User: The target is a transthyretin-like family protein from Panagrolaimus.

Target sequence: MFGFSTAGLLSRTQSTAIRGSVICGGKRFGTVRLELWDKDRTDPDDLMMKPVKISYGDTFTLEGKENELTTIDPELRIIHNCGYENERCLKKSIVLISDEYVTDGPIPKKLFRAGTIDLRKMKSTDTKECN

Starting minibinder sequence: MKTFSSLEEFADLLSENDLDGLWLMLNRRGIISDKGVRLRLSDGAVVEAPESGEEFEEAAEELIEYILENAKDADFEEAMTEEELEIFREALA

Predicted structure:
Amino acid sequence: MFGFSTAGLLSRTQSTAIRGSVICGGKRFGTVRLELWDKDRTDPDDLMMKPVKISYGDTFTLEGKENELTTIDPELRIIHNCGYENERCLKKSIVLISDEYVTDGPIPKKLFRAGTIDLRKMKSTDTKECN
Amino acid sequence: MKTFSSLEEFADLLSENDLDGLWLMLNRRGIISDKGVRLRLSDGAVVEAPESGEEFEEAAEELIEYILENAKDADFEEAMTEEELEIFREALA
Repeated sequence: MFGFSTAGLLSRTQSTAIRGSVICGGKRFGTVRLELWDKDRTDPDDLMMKPVKISYGDTFTLEGKENELTTIDPELRIIHNCGYENERCLKKSIVLISDEYVTDGPIPKKLFRAGTIDLRKMKSTDTKECN
Repeated sequence: MKTFSSLEEFADLLSENDLDGLWLMLNRRGIISDKGVRLRLSDGAVVEAPESGEEFEEAAEELIEYILENAKDADFEEAMTEEELEIFREALA
């Protein structure tokens, strides 16, 4: 018997989408990098789309997908220096995306509306991206 | 038929009616963005407008016609079911 179904290994593509804008309260100019990740509990995290850069105040809409056996745990990672302009290393801030915004399939059907994300009001952790 | 003075109003109508798939399809194809609307018609003409104002109102009429005319194409089938298309028509009434 040679007829194996590959659907369980290759066809469980999951997707999500997020819309919002990013500001650094009190600053008019600057850019951030947006990354959409699937947080894995036991494996390295997976990037769900090509990262993009935006300016403060720009509205973004991002889609990401991942081929994964278990339900993905998506999060938006914002790489920035808001409030840390004199430090050598960039910071990371995270927006969690509820699994109700995960679509079973490569085309997302629900959009997580994050609103205006003020980096001044978020926790920030160090990255290894330094001058 | 409803008119829209901004892309935000159009987005709100779609979101309120669970039509996020349509919004995402339009965004994926570059028809809408934070800069407004850029729509290539079947005859090659380009409709382009900022995200709000009178030019947007006119472009939104073209965008709605485009959606309704192309609703049964494969690309729209991935974005909208027949039931969702009926919801869209009713929301515009």

Advisor: All structures and outcomes here are computed, not measured, and real binding may differ.

User: The first candidate puts threonine in place of the binder's Asn27, which rests on target Thr61, and asparagine in place of Asp34, which lies against target Thr59 near the like-charged Asp58. Is that favourable or unfavourable for binding?

Advisor: Unfavourable, by prediction, so the starting design remains the current lead. Thr27 still meets target Thr61, but Asn34 only grazes its neighbours, and binder Leu24 loses target Glu63. The lost packing may outweigh any relief from repulsion.

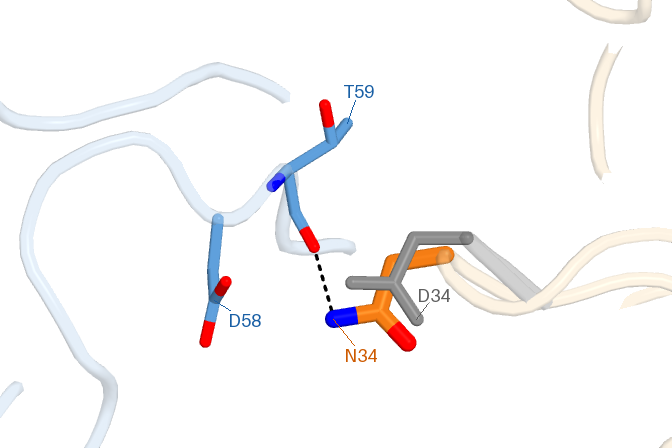
Asparagine in place of Asp34 near target Asp58 and Thr59, with the old side chain gray, the new one orange and target residues blue. The close-ups each come from a single predicted structure, whose polar contacts are dashed; some don't hold up in repeat predictions, and the text doesn't count them.

User: Take leucines in place of Ala11 and Asp12, phenylalanine in place of Leu24 and asparagine in place of Arg28. Ala11's backbone hydrogen-bonds to target Arg113, which Asp12 brushes. Leu24 sits on target Ala17, Glu63 and Pro108, and Arg28 salt-bridges that glutamate. Does this damage the interface?

Advisor: Yes, predicted binding suffers greatly, and no reliable bound arrangement emerges. Crowding at position 24 or the missing salt bridge could be responsible.

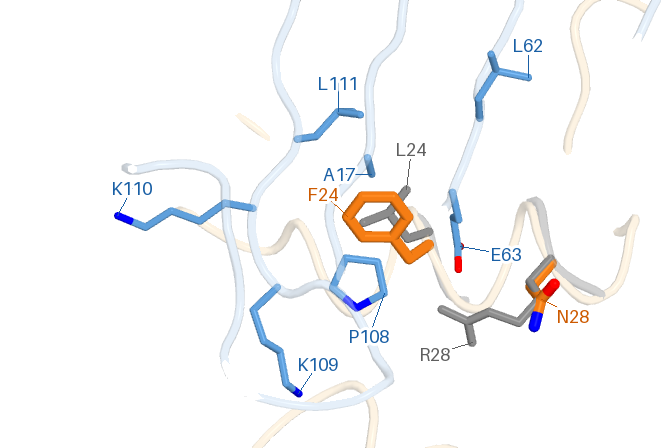
Phenylalanine and asparagine in place of Leu24 and Arg28, overlaid on the lead's pose near target Ala17, Glu63 and Pro108.

User: Binder Glu8 and Arg28 pair with target Arg19 and Glu63, respectively. With arginine in place of Glu8 and tyrosine in place of Arg28, is the binder a weaker or stronger partner?

Advisor: Much weaker, the prediction suggests, with no dependable placement. Both charge pairs presumably disappear, and Arg8 may repel target Arg19.

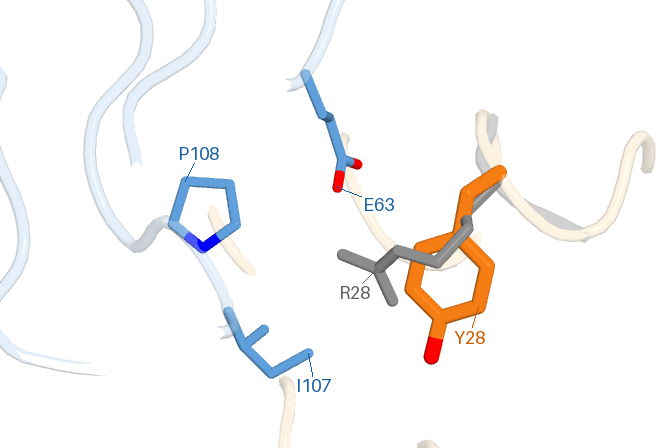
Tyrosine in place of Arg28, overlaid on the lead's pose near target Glu63, Ile107 and Pro108.

User: Is it favourable to put tyrosine, methionine, glycine and valine in place of Ser15, Leu24, Arg28 and Ala79, respectively? Ser15 hydrogen-bonds to target Arg113, Leu24 and Arg28 meet target Glu63, and Ala79 skims target Lys109.

Advisor: Strongly unfavourable as modelled, leaving the binder's position uncertain. Glycine removes a positive charge and may also loosen the second helix.

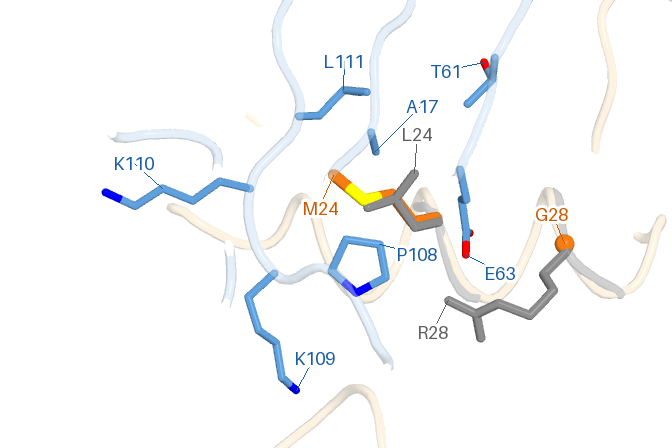
Methionine and glycine in place of Leu24 and Arg28, overlaid on the lead's pose near target Ala17, Glu63 and Pro108.

User: Binder Asp20 lies against target Lys110 and Leu111, hydrogen-bonding to the latter's backbone. Does the interface suffer with glutamate there, plus valine, phenylalanine and glutamine in place of Ala11, Leu24 and Arg28, which touch target Arg113, Pro108 and Glu63?

Advisor: Yes, binding is expected to suffer badly, and no convincing complex forms. Glutamate may be too long for that backbone bond, though any of the changes could contribute.

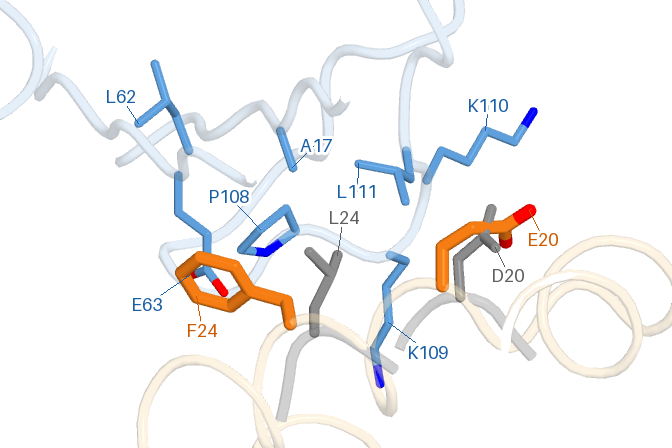
Phenylalanine and glutamate in place of Leu24 and Asp20, overlaid on the lead's pose near target Pro108, Lys110 and Leu111.

User: Consider valine in place of Ser15, lysines in place of Arg28 and Glu78, and serine in place of Ala79. The first two contact target Arg113 and Glu63, while Glu78's backbone bonds to target Lys109, beside Ala79. Weaker or stronger?

Advisor: Far weaker in the prediction, with no settled pose. Valine lacks serine's hydroxyl, and Lys78 brings positive charge toward a lysine-bearing target loop, both plausible costs.

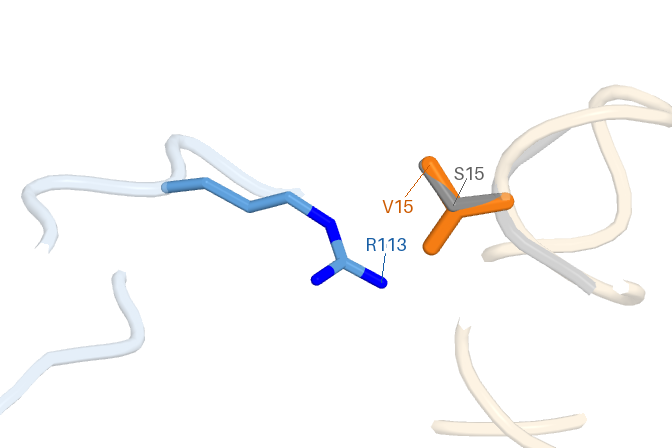
Valine in place of Ser15, overlaid on the lead's pose near target Arg113.

User: What about glutamine, asparagine and valine in place of Asn27, Asp34 and Glu78, which contact target Thr61, Thr59 and Lys109: favourable or unfavourable?

Advisor: Very unfavourable, as computed, and the docking is unresolved. Removing acidic groups may reduce attraction to this largely basic site.

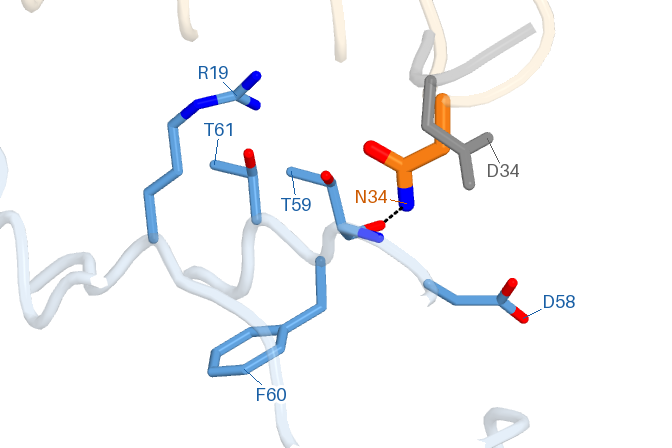
Asparagine in place of Asp34, with target Arg19, Asp58 and Thr59.

User: Would glutamates in place of Ala11 and Asp20, lysine in place of Arg28 and tyrosine in place of Asp34 harm the interface? The originals touch target Arg113, Leu111, Glu63 and Thr59, respectively.

Advisor: Yes, predicted binding falls sharply, without a trustworthy pose. Positions 20 and 28 keep their charges, so shape may matter there, or the other changes may be responsible.

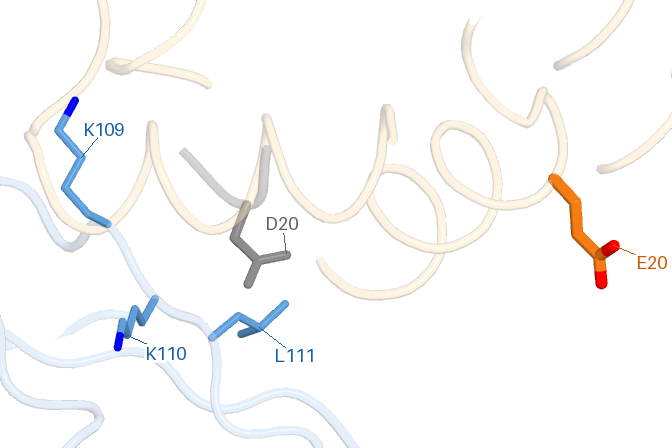
Glutamate in place of Asp20, overlaid on the lead's pose near target Lys109, Lys110 and Leu111.

User: Binder Trp23 leans on target Arg19 and Leu111, and Leu24 on target Ala17, Glu63 and Pro108. Does tyrosine in place of Trp23, with alanine in place of Leu24, make a weaker or stronger partner?

Advisor: A much weaker one is predicted, with no clear binding position. Smaller side chains and an added hydroxyl probably erode the central nonpolar packing.

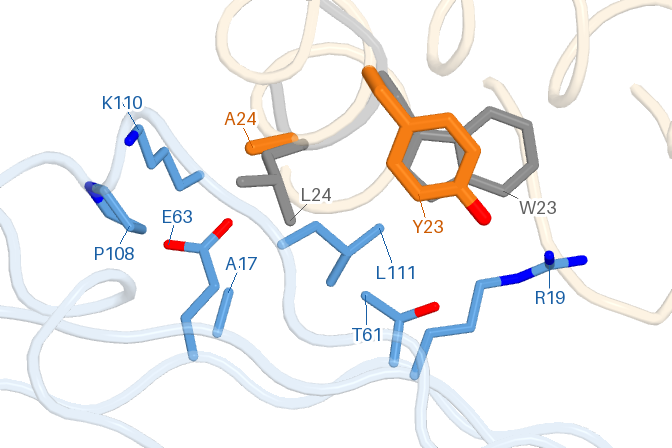
Tyrosine and alanine in place of Trp23 and Leu24, overlaid on the lead's pose near target Ala17, Arg19 and Leu111.

User: State whether phenylalanine, histidine, aspartate and glutamine in place of Met25, Asn27, Glu51 and Glu61 are favourable or unfavourable. Of these binder residues, only Asn27 steadily touches the target, at Thr61.

Advisor: Favourable, by prediction, and this candidate becomes the current lead. His27 rests on target Thr61, while the others still lack steady contact. The ring may fit better or the fold may be steadier, but the contacts don't explain the gain.

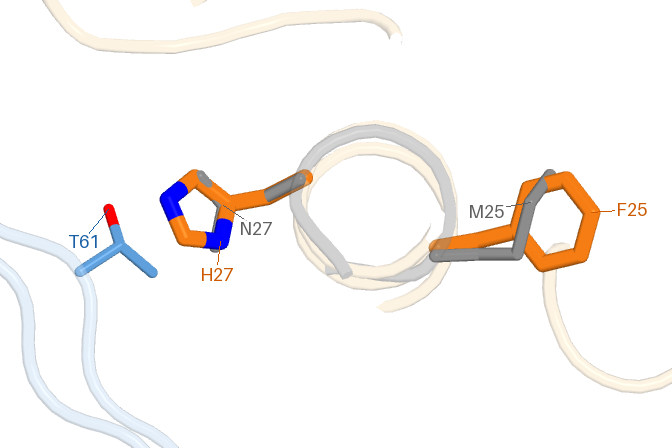
Histidine and phenylalanine in place of Asn27 and Met25, with target Thr61.

User: In that lead, do lysine in place of Glu8 and alanine in place of Glu78 damage the interface? Glu8 pairs with target Arg19, and Glu78's backbone bonds to target Lys109.

Advisor: Yes, modelled binding suffers. Ala78 keeps the backbone bond, but Lys8 has no lasting contact, suggesting that the lost salt bridge matters.

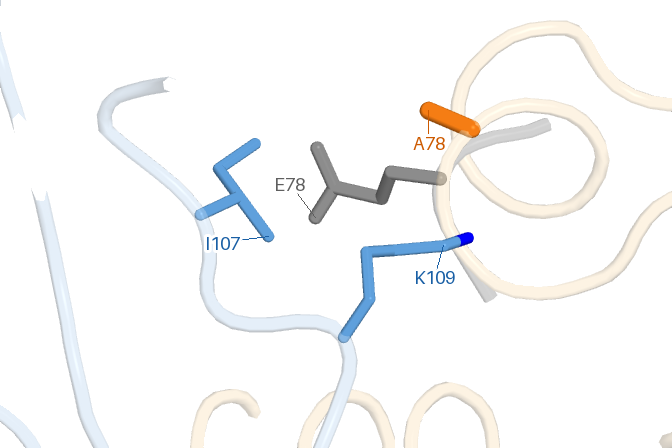
Alanine in place of Glu78, with target Ile107 and Lys109.

User: Take glutamate, serine, leucine and tyrosine in place of Ala11, Asp20, His27 and Val46. In the current lead, Ala11 grazes target Arg19 and Arg113, Asp20 holds target Lys110, Leu111 and Arg113, His27 meets target Thr61, and Val46 has no steady partner. Weaker or stronger?

Advisor: Much weaker, it appears from the prediction, and the binder shifts. Glu11 bridges to both target arginines and binder Asp12 to Arg113, but Ser20 keeps only Lys110 and Leu27 hardly reaches Thr61. Binder Glu8 loses Arg19, and Trp23 loses Arg19 and Leu111. New salt bridges apparently cannot replace the original anchoring.

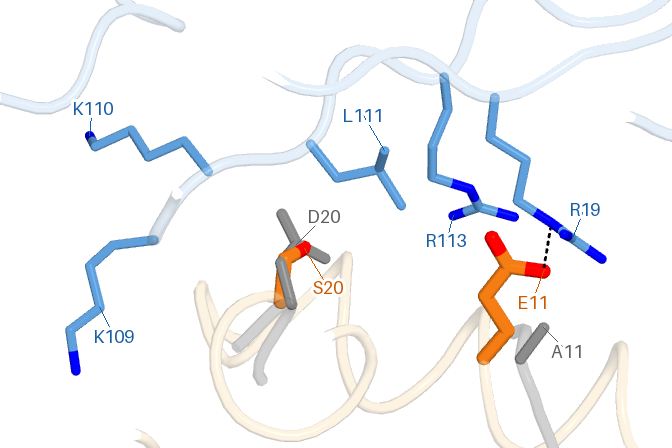
Serine and glutamate in place of Asp20 and Ala11, with target Arg19, Lys110, Leu111 and Arg113.

User: Is phenylalanine in place of Trp23, with isoleucine in place of Val46 and serine in place of Ala74, favourable or unfavourable? Only Trp23 has steady target contacts, Arg19 and Leu111.

Advisor: Strongly favourable as computed, making this the current lead. Phe23 keeps both contacts. Binder Glu8 and Asp12 gain salt bridges to target Arg113 as Asp20 loses its own, and Asp34 leaves target Asp58 to pair with Arg19. The smaller ring may seat the binder better, though the accompanying changes could also help.

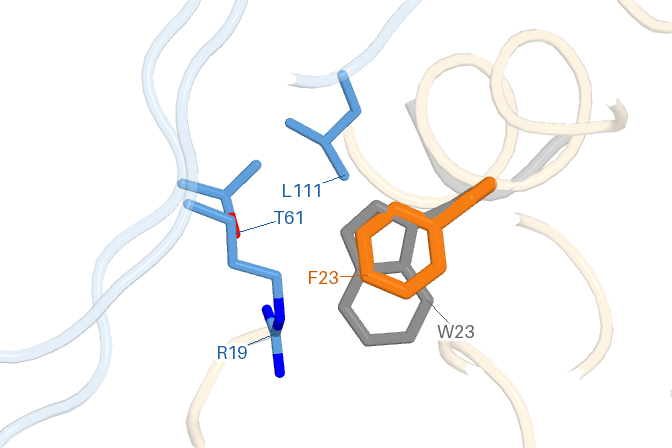
Phenylalanine in place of Trp23, with target Arg19, Thr61 and Leu111.

User: Do alanine, threonine and valine in place of Phe23, Glu78 and Glu84 hurt the interface? Phe23 covers target Arg19 and Leu111, and Glu78's backbone bonds to target Lys109, which Glu84 brushes.

Advisor: Yes, expected binding drops steeply, and the binder finds no reliable seat. Losing the ring probably leaves a gap, and losing negative charge may compound it.

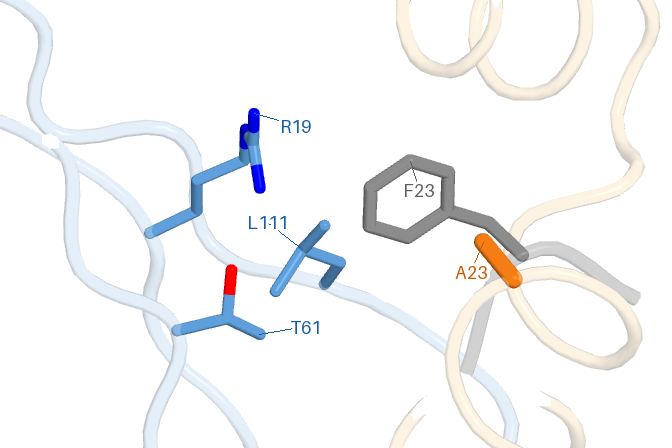
Alanine in place of Phe23, with target Arg19, Thr61 and Leu111.

User: Is a candidate with isoleucine, valine and tryptophan in place of Glu8, Asp20 and Glu78 weaker or stronger? Glu8 bridges target Arg19 and Arg113, while Asp20 and Glu78 hydrogen-bond to target Leu111 and Lys109.

Advisor: Far weaker as modelled, with no credible placement. These hydrophobic side chains can reproduce neither the salt bridges nor Asp20's hydrogen bond, a likely explanation.

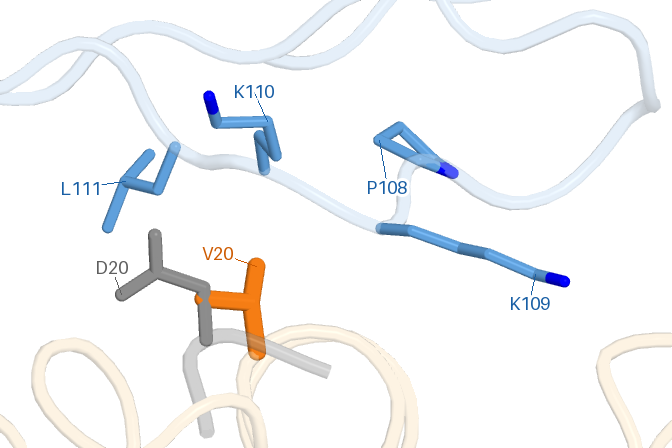
Valine in place of Asp20, with target Pro108, Lys109, Lys110 and Leu111.

User: Are phenylalanine in place of Leu13 and glycine in place of Ser15 favourable or unfavourable? Leu13 lacks steady target contact, and Ser15 rests against target Arg113.

Advisor: Favourable in the prediction, so both are carried forward. Phe13 has no steady partner, and Gly15 only skims Arg113. Binder Asp20 regains its bridge to Arg113 as Glu8 and Asp12 lose theirs, and Asp34 leaves target Arg19 for the vicinity of Asp58. These contacts don't explain the improvement.

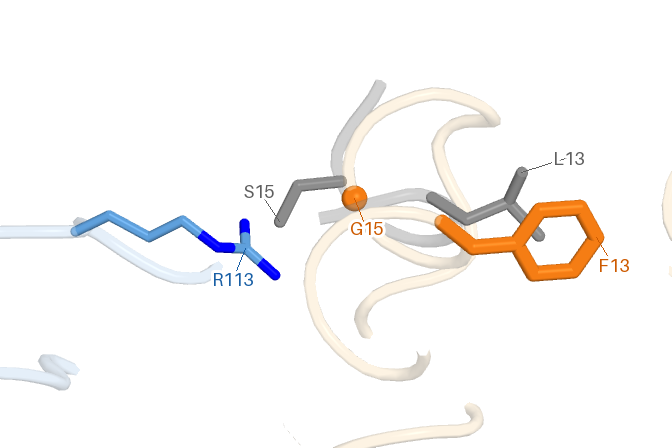
Glycine and phenylalanine in place of Ser15 and Leu13, with target Arg113.

User: Which design is best overall, and what does this target want from a binder?

Advisor: The best is that latest lead: MKTFSSLEEFADFLGENDLDGLFLFLHRRGIISDKGVRLRLSDGAIVEAPDSGEEFEEAAQELIEYILENAKDSDFEEAMTEEELEIFREALA

It carries Phe13, Gly15, Phe23, Phe25, His27, Ile46, Asp51, Gln61 and Ser74, and is predicted to bind far better than the start, with a confidently modelled interface.

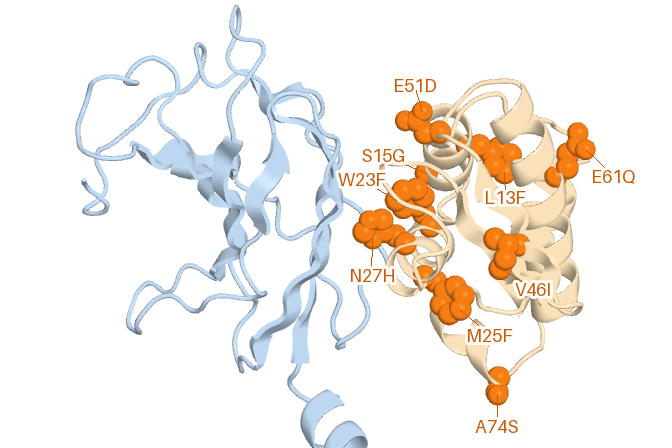
The final complex, with the target pale blue, the binder pale orange and side chains that differ from the start as orange spheres.

The predictions favour an interface centred on the binder's second helix. They support aspartate at 20 for target Leu111's backbone and Arg113, phenylalanine at 23 against target Arg19 and Leu111, and leucine at 24 against target Ala17, Glu63, Pro108 and Leu111. Histidine at 27 suits target Thr61, and arginine at 28 pairs with target Glu63. At the edges, they favour an acid at 8 for target Arg19, backbone bonds from positions 11 and 78 to target Arg113 and Lys109, and keeping Asp34 against target Thr59 despite the nearby like charge.

They argue against reversing the charge at 8, removing the ring at 23, or replacing Asp20, Leu24 or Arg28, even with similar residues. Every candidate combines several changes, so each single-position preference remains an inference.